Mutating a minibinder against a Poribacteria clan AA aspartic protease

The binder covers a mixed surface on this clan AA aspartic protease from a Poribacteria bacterium: a short, largely nonpolar helical stretch, exposed strands beside it, and loops near the C-terminus. All structures and binding effects described here are computed, not measured, and may be mistaken.

Target sequence: MGIAYAAVKIKKFRDEAEPIELMMKVDSGSLMLTIPEWVQREFDFPLVRKERVRFADGRTAELDVVADVELEVCGRRGVFEALVLPGREYGLLGAVVMGVLDLILEPRELKLYPNPCSPEMPMTELE

Starting binder, 64 residues: QNYYREKVDGLTVTYNEELRPLLVEDNGRVRVARLSDDLYRVSYELKLESGHWLTAKRYVRRRQ

Predicted starting complex, target first:
Amino acid sequence: MGIAYAAVKIKKFRDEAEPIELMMKVDSGSLMLTIPEWVQREFDFPLVRKERVRFADGRTAELDVVADVELEVCGRRGVFEALVLPGREYGLLGAVVMGVLDLILEPRELKLYPNPCSPEMPMTELE
Amino acid sequence: QNYYREKVDGLTVTYNEELRPLLVEDNGRVRVARLSDDLYRVSYELKLESGHWLTAKRYVRRRQ
């Protein structure tokens, strides 16, 4: 079974800094967006709380949740809260990002792209 | 593959089936704030098991 990755642009919301681009692992089994510590150091996103998380091995940890994470993937953009995950060099795109941006993972190509059946919405320029 | 539409405060919002159970079954909600004549903030809020709310947002302009 292969692993899907997507190119993502990240910046701090309402900041003039240029976005960075990185590859993130697509993981629809995860709920929250996660970012590695080096991304948090780059932008210093505001800490809003801590959340207790359970890893697949049963361990728990209390991780920082940060806000104002502006993320663009597949040409769609949103502002999210993210877990800051230590000890990892890549982030995860979870169910919240994929659902809010209406993205589809094509399993045969391991490719993420915008849902072609997304209706024109009054809240986008494409309406 | 599937998507859903609902009207929230006069604005049609969409999301896919990954998010629908979290919004409908798990005490989620969508909020719309009109920021100016044509600018809206759509907030997707999910109540986590911790009791905290997780928020995601889109900023959209309604144009012709």

Each variant is built on the best design so far, called the incumbent, and compared with it. The starting binder is the first incumbent. Mutations are always in the binder.

1. Asn16Pro changes the binder's second strand, where the asparagine hydrogen-bonds to the backbone of target Met98 and rests against Gly99 and Asp102. If this mutation were made, binding would probably be compromised. Proline keeps only the Asp102 contact, and the binder repositions, its Tyr3 trading target Cys117 for Asp102. Proline cannot donate a hydrogen bond, so leaving Met98 without a partner is a likely cost.

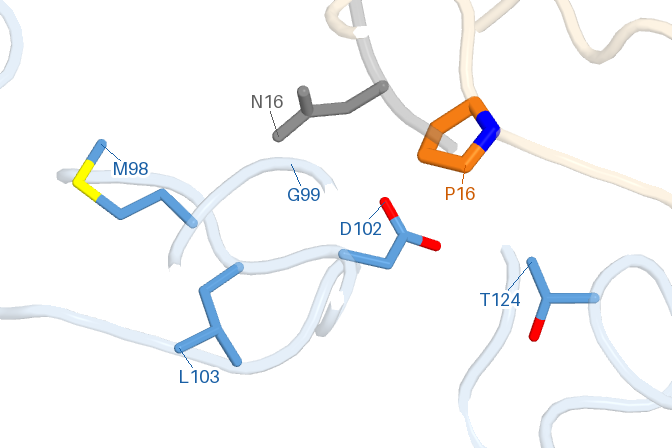
Asn16Pro beside target Met98, Gly99 and Asp102, with the old side chain gray, the new one orange and target residues blue. Only one of the repeated predictions is pictured each time, with dashes for its possible hydrogen bonds; the discussion ignores those that don't recur across predictions.

2. Asn16Pro/Pro21Arg/Leu39Glu combines that proline with mutations in the first helix and fourth strand, where neither old residue has a steady target contact. Think of this set as a large predicted downgrade to binding. Arg21 and Glu39 find no lasting partners either. The binder moves, gaining a salt bridge from its Arg41 to target Glu127 but losing its Leu19 contact with target Gly99 and its Tyr44 contact with Val100. A looser hold on the target's helix may be responsible.

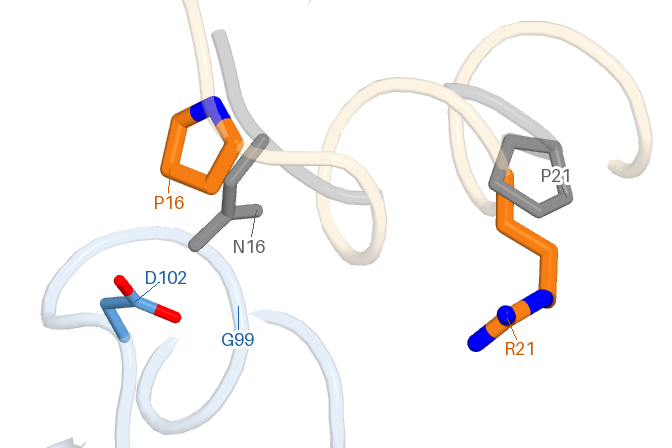
Asn16Pro and Pro21Arg with target Gly99 and Asp102, the old binder laid onto the new pose.

3. His52Leu replaces a fifth-strand histidine that lies against target Arg49 and Glu51 and hydrogen-bonds to the latter. Taken alone, this variant may well bind far less tightly than the incumbent, by prediction. Leucine touches both residues but cannot make the hydrogen bond. This charged patch seems to need a polar partner, and new nonpolar contacts elsewhere do not compensate.

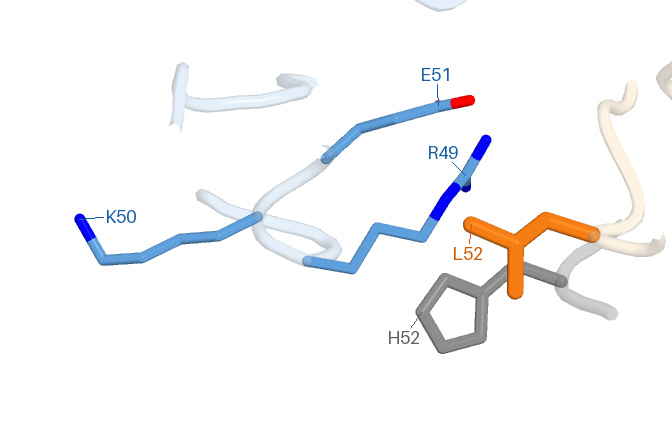
His52Leu beside target Arg49, Lys50 and Glu51.

4. Leu48Val shortens a fourth-strand side chain that only grazes target Leu31, Met32, Arg49 and Glu51. If it were made, predicted binding would probably be about the same. Valine settles against Leu31, so either nonpolar residue appears adequate here. The incumbent keeps its leucine.

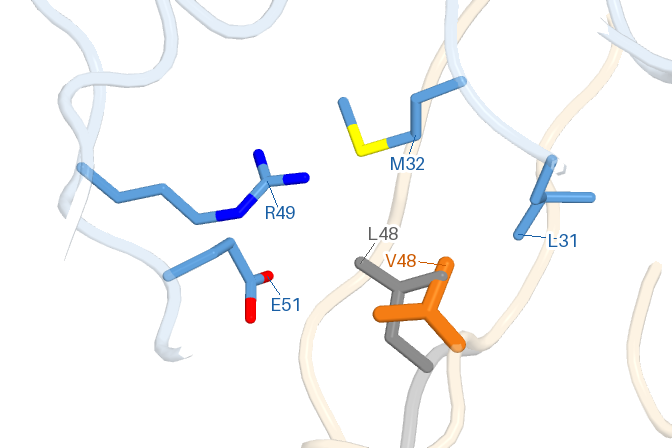
Leu48Val among target Leu31, Met32, Arg49 and Glu51.

5. Tyr59Ile removes a fifth-strand aromatic ring that sits against target Phe13 and Val79. Think of it as a downgrade to predicted binding. Isoleucine loses both partners and merely brushes target Arg77. Although nonpolar, it probably lacks the reach and broad face needed to cover this patch.

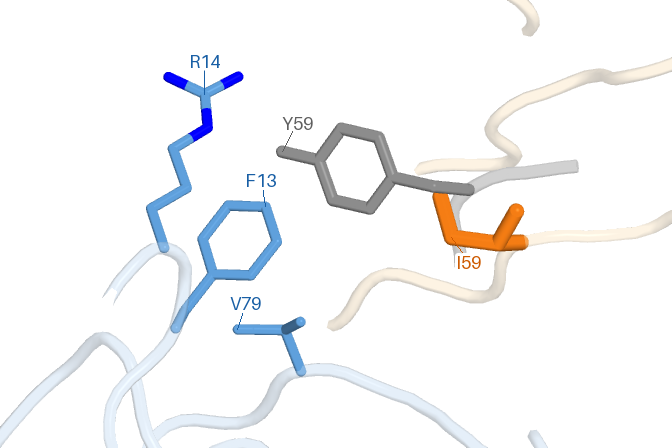
Tyr59Ile near target Phe13, Arg14 and Val79.

6. Tyr15Asp/Ala56Phe/Arg63Lys changes a second-strand tyrosine that skims target Gly99, a fifth-strand alanine set against target Phe80, and a loop arginine without a steady partner. This variant is expected to bind much less tightly than the incumbent. It cannot be placed reliably on the target, so its contacts are unknown. A phenyl ring might crowd the space that alanine occupies, but the other mutations could also be responsible.

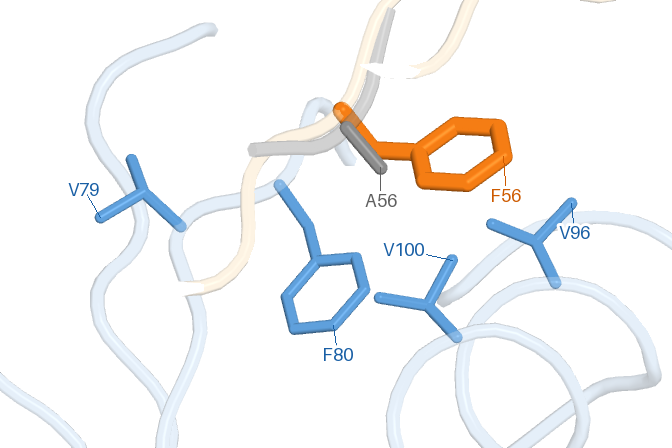
Ala56Phe with target Val79, Phe80, Val96 and Val100.

7. Gln1Asn/Asn16Phe/Leu22Ile alters the N-terminal residue, which lightly touches target Ile104 and Asn115, the asparagine bonded to target Met98, and a first-helix leucine against target Leu31. If these mutations were made, modelled binding would probably suffer. Phe16 lies on Met98 and Gly99 and forms a backbone hydrogen bond with Gly99, while Asn1 and Ile22 have no steady contacts. Binder Leu19 also leaves target Val100. Lost nonpolar packing and the missing Met98 bond could both contribute.

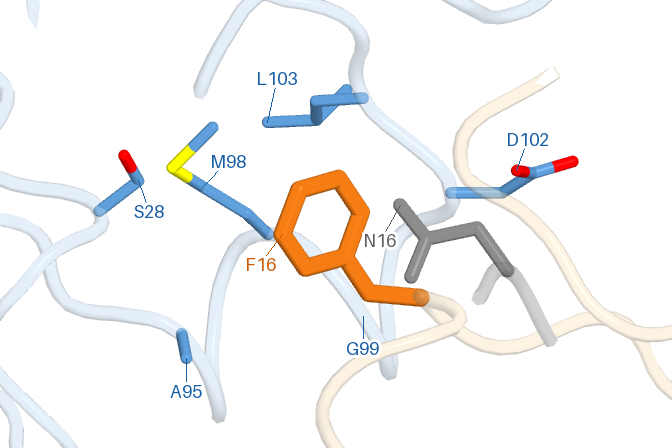
Asn16Phe near target Met98, Gly99 and Asp102.

8. Leu19Met/Leu48Met/Arg61Ala replaces a first-helix leucine resting on target Gly99 and Val100, the leucine near target Leu31 and Met32, and a fifth-strand arginine that brushes the target's C-terminal residues. Think of the combination as a major downgrade to computed binding. No dependable binding position emerges. Leu19 has the firmest contacts of the three, which makes its replacement a suspect, though nothing isolates it.

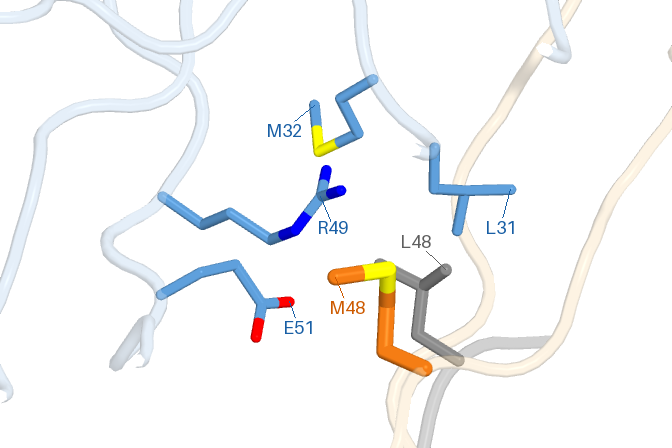
Leu48Met with target Leu31, Met32, Arg49 and Glu51.

9. Arg58Glu reverses the charge of a fifth-strand residue that lies against target Val100 and Leu101. On its own, this mutation is predicted to leave binding far weaker than the incumbent's. The binder's placement becomes uncertain. Arginine's long hydrocarbon stem can cover nonpolar residues while holding its charge clear, whereas the shorter glutamate may bring a charge too close to them.

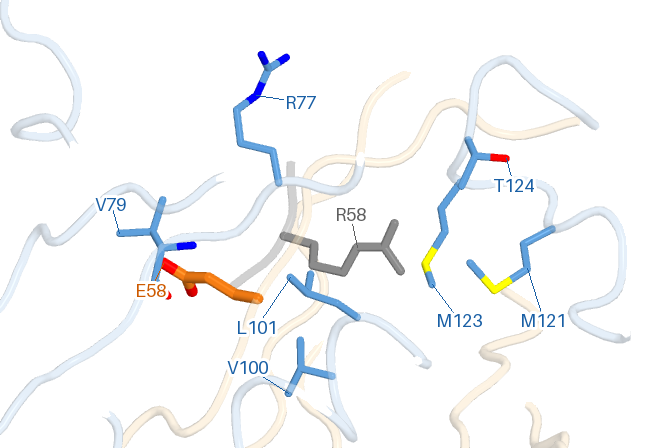
Arg58Glu near target Val100 and Leu101, the variant laid onto the earlier design's pose.

10. Lys57Ala trims a fifth-strand residue whose backbone hydrogen-bonds to that of target Val79. If it were made, predicted binding would probably be severely compromised. The binder sits differently: Ala57 now meets target Phe80 and Val100, the Val79 bond disappears, and binder Trp53 loses its backbone bond to target Arg49. Alanine can form the same backbone bonds as lysine, so the effect looks indirect, perhaps because alanine favors a strand less.

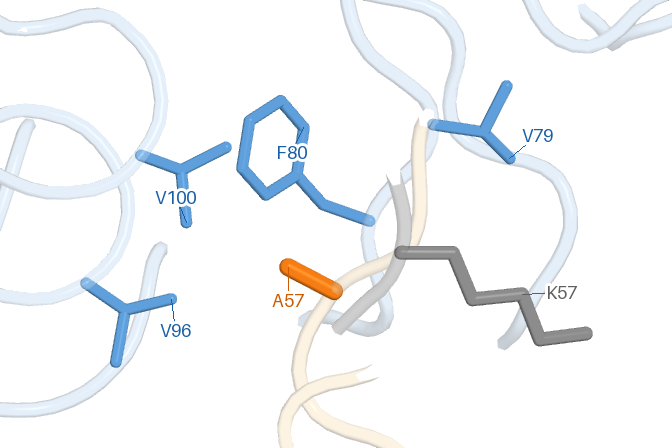
Lys57Ala with target Val79, Phe80 and Val100, the old binder laid onto the new pose.

11. Asn16Pro/Glu18Gln/Pro21Arg joins two mutations already seen with one at a first-helix glutamate that only grazes target Ala95. Think of this trio as a large predicted upgrade to binding, and it becomes the incumbent. Gln18 hydrogen-bonds to the backbones of target Met98 and Leu103 and lies against Gly99. Pro16 touches target Asp102, and Arg21 has no steady partner. As the binder resettles, its Tyr3 bonds to target Asp102 and Asn115. Glutamine's amide can donate hydrogen bonds where glutamate cannot, so it plausibly takes over the Met98 bond that proline gives up. It is never tested alone, however, so the credit belongs to the combination.

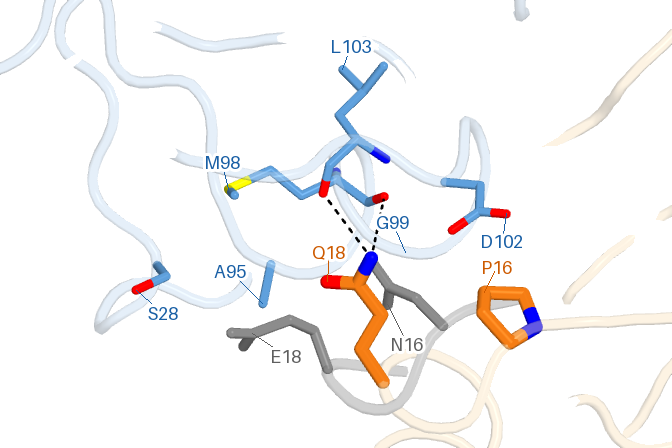
Asn16Pro and Glu18Gln beside target Met98, Gly99, Asp102 and Leu103.

12. Tyr40Trp enlarges a fourth-strand ring that, in the new incumbent, contacts target Met123 and hydrogen-bonds to Glu125. Taken alone, this variant may well bind as tightly as the incumbent in the prediction. Tryptophan keeps the Met123 contact without the hydrogen bond, suggesting that covering the methionine matters more. Tyrosine stays.

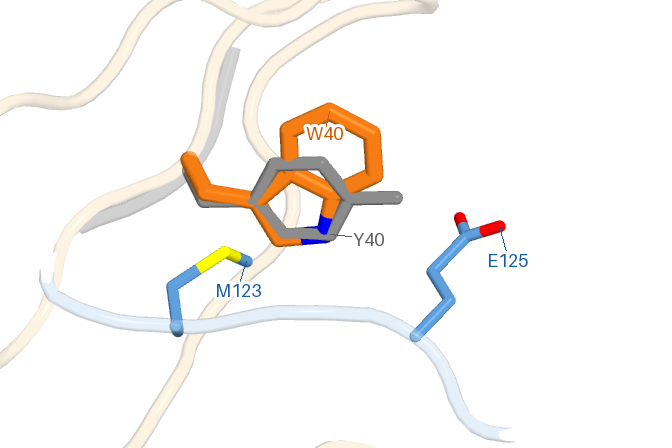
Tyr40Trp beside target Met123 and Glu125.

13. Leu54His/Tyr59Arg/Arg62Ala changes a fifth-strand leucine against target Leu31, Met32 and Glu81, the tyrosine over target Phe13 and Val79, and a loop arginine that touches target Met123 and forms a salt bridge with Glu125. If all three were made, binding would probably fall sharply in the model. His54 gains hydrogen bonds to target Arg49 and Glu81 but leaves Leu31. Arg59 finds no steady partner, and Ala62 retains only Met123. The lost nonpolar cover and salt bridge may together outweigh the new bonds.

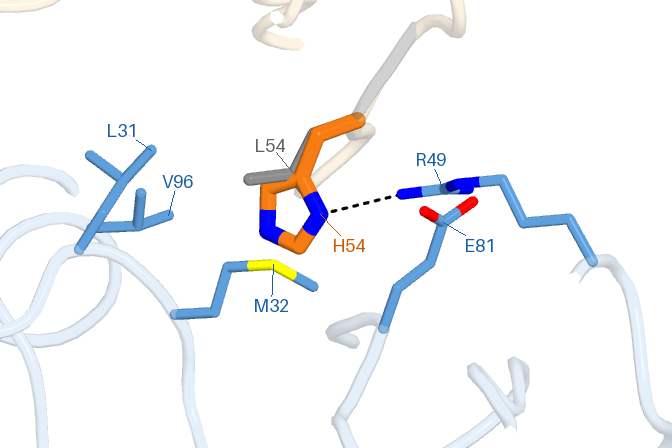
Leu54His among target Leu31, Met32, Arg49 and Glu81.

14. Tyr3Ile/Gln18Ser/Ala56Val replaces the first-strand tyrosine that bonds to target Asp102, Asn115 and the Ser118 backbone, the glutamine bonded to target Met98 and Leu103, and the alanine against target Phe80. Think of these mutations as a steep downgrade to expected binding. Ile3 touches only target Pro119, Ser18 bonds to Gly99 and Asp102 instead, and Val56 meets Val96 and Val100. The binder moves, and its Thr12 loses backbone pairing with target Thr124. Several anchors go at once, so no single cause stands out.

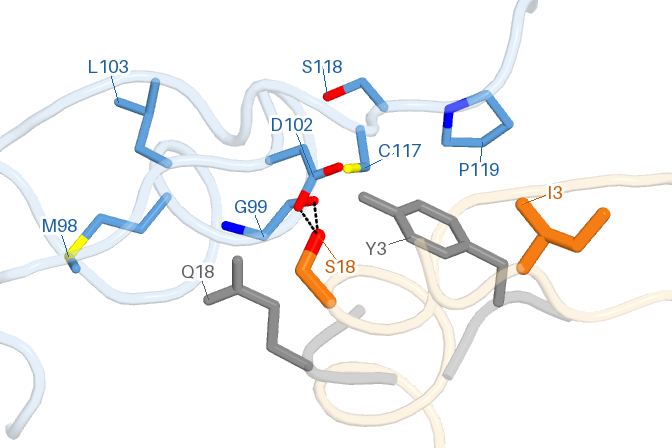
Tyr3Ile and Gln18Ser near target Met98, Asp102, Leu103 and Pro119.

15. Asp26Tyr swaps a first-helix aspartate, only marginally in contact with target Leu31, for an aromatic residue. Taken alone, this variant is predicted to bind more tightly than the incumbent, and it takes over that role. Tyr26 rests on Leu31, which binder Leu22 now leaves, and binder Arg58 gains a hydrogen bond to the backbone of target Arg77. A ring is probably a better neighbor for leucine than a short, charged side chain.

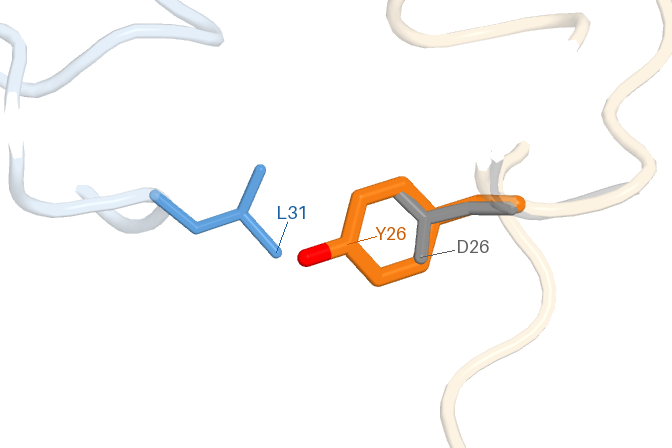
Asp26Tyr beside target Leu31.

16. Leu11Tyr/Pro16Asn/Tyr26Phe changes a second-strand leucine against target Met123 and Glu125, restores asparagine where proline touches target Asp102, and removes the hydroxyl from the ring on target Leu31. If this set were made, computed binding would probably be badly compromised. The binder is displaced, carrying Tyr11 over to target Leu31, Ala95, Val96 and Gly99. Asn16 and Phe26 lack steady contacts, and binder Tyr3 loses its bonds to target Asp102 and Asn115. The rearrangement likely explains the loss, but its trigger is unclear.

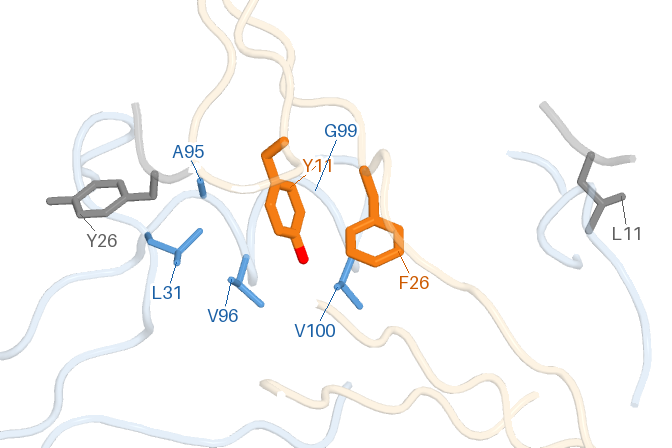
Leu11Tyr and Tyr26Phe with target Leu31, Ala95, Val96 and Gly99, the old binder laid onto the new pose.

17. Thr14Met/Leu22Tyr/Arg58Ala alters a second-strand threonine that touches target Pro119 and pairs with the Pro122 backbone, a leucine now against target Ala95 and Val96, and the arginine spanning target Arg77, Val100 and Leu101. Think of this variant as a predicted downgrade to binding. Met14 pairs with target Glu125 instead, Tyr22 meets Leu31 and Ala95, and Ala58 touches Thr124. The slipped strand pairing and the loss of arginine's long stem are both plausible causes.

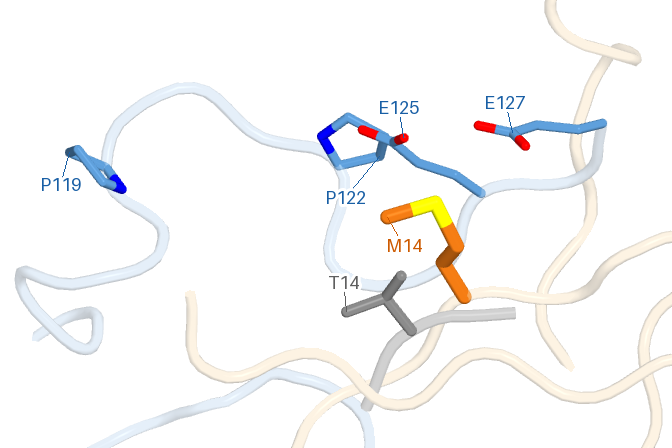
Thr14Met with target Pro119, Pro122, Glu125 and Glu127.

The best design overall is variant 15, which carries Asn16Pro/Glu18Gln/Pro21Arg/Asp26Tyr. It is predicted to bind far better than the starting binder, with a confidently modelled interface.

Final binder: QNYYREKVDGLTVTYPEQLRRLLVEYNGRVRVARLSDDLYRVSYELKLESGHWLTAKRYVRRRQ

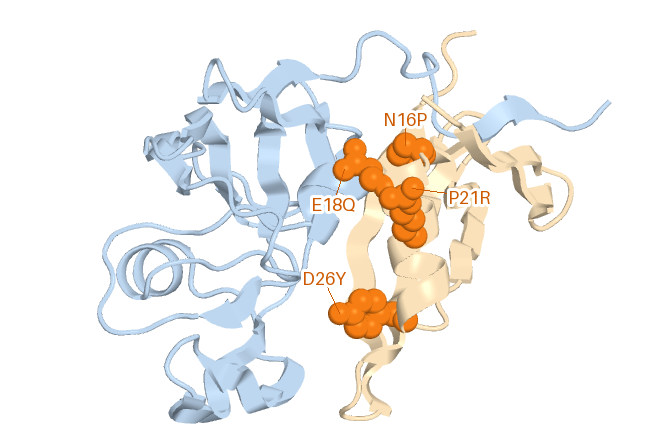
The whole final complex, with the target pale blue, the binder pale orange and side chains that differ from the start as orange spheres.

The predictions favor a binder that pairs backbone with two stretches of this target: binder Gly10, Thr12 and Thr14 run along target Leu126, Thr124 and Pro122, while binder Thr55 and Lys57 bond to target Glu81 and Val79. They also favor covering the target's helix from Ala95 to Leu101 with binder Leu19, Leu22, Tyr44 and the long stem of Arg58. Aromatic rings suit binder position 59 over target Phe13 and Val79, position 26 on target Leu31, and position 40 on target Met123.

The favored polar partners are binder His52 for target Glu51, Tyr3 for target Asp102 and Asn115, and Gln18 for the backbones of target Met98 and Leu103, although support for the last two comes from combined mutations. Binder positions 40 and 48 tolerate the conservative swaps tried. The predictions argue against leucine at 52, alanine at 57, glutamate at 58, isoleucine at 59, and proline at 16 without another partner for target Met98. Larger residues at 56 also deserve caution, though they are seen only alongside other mutations.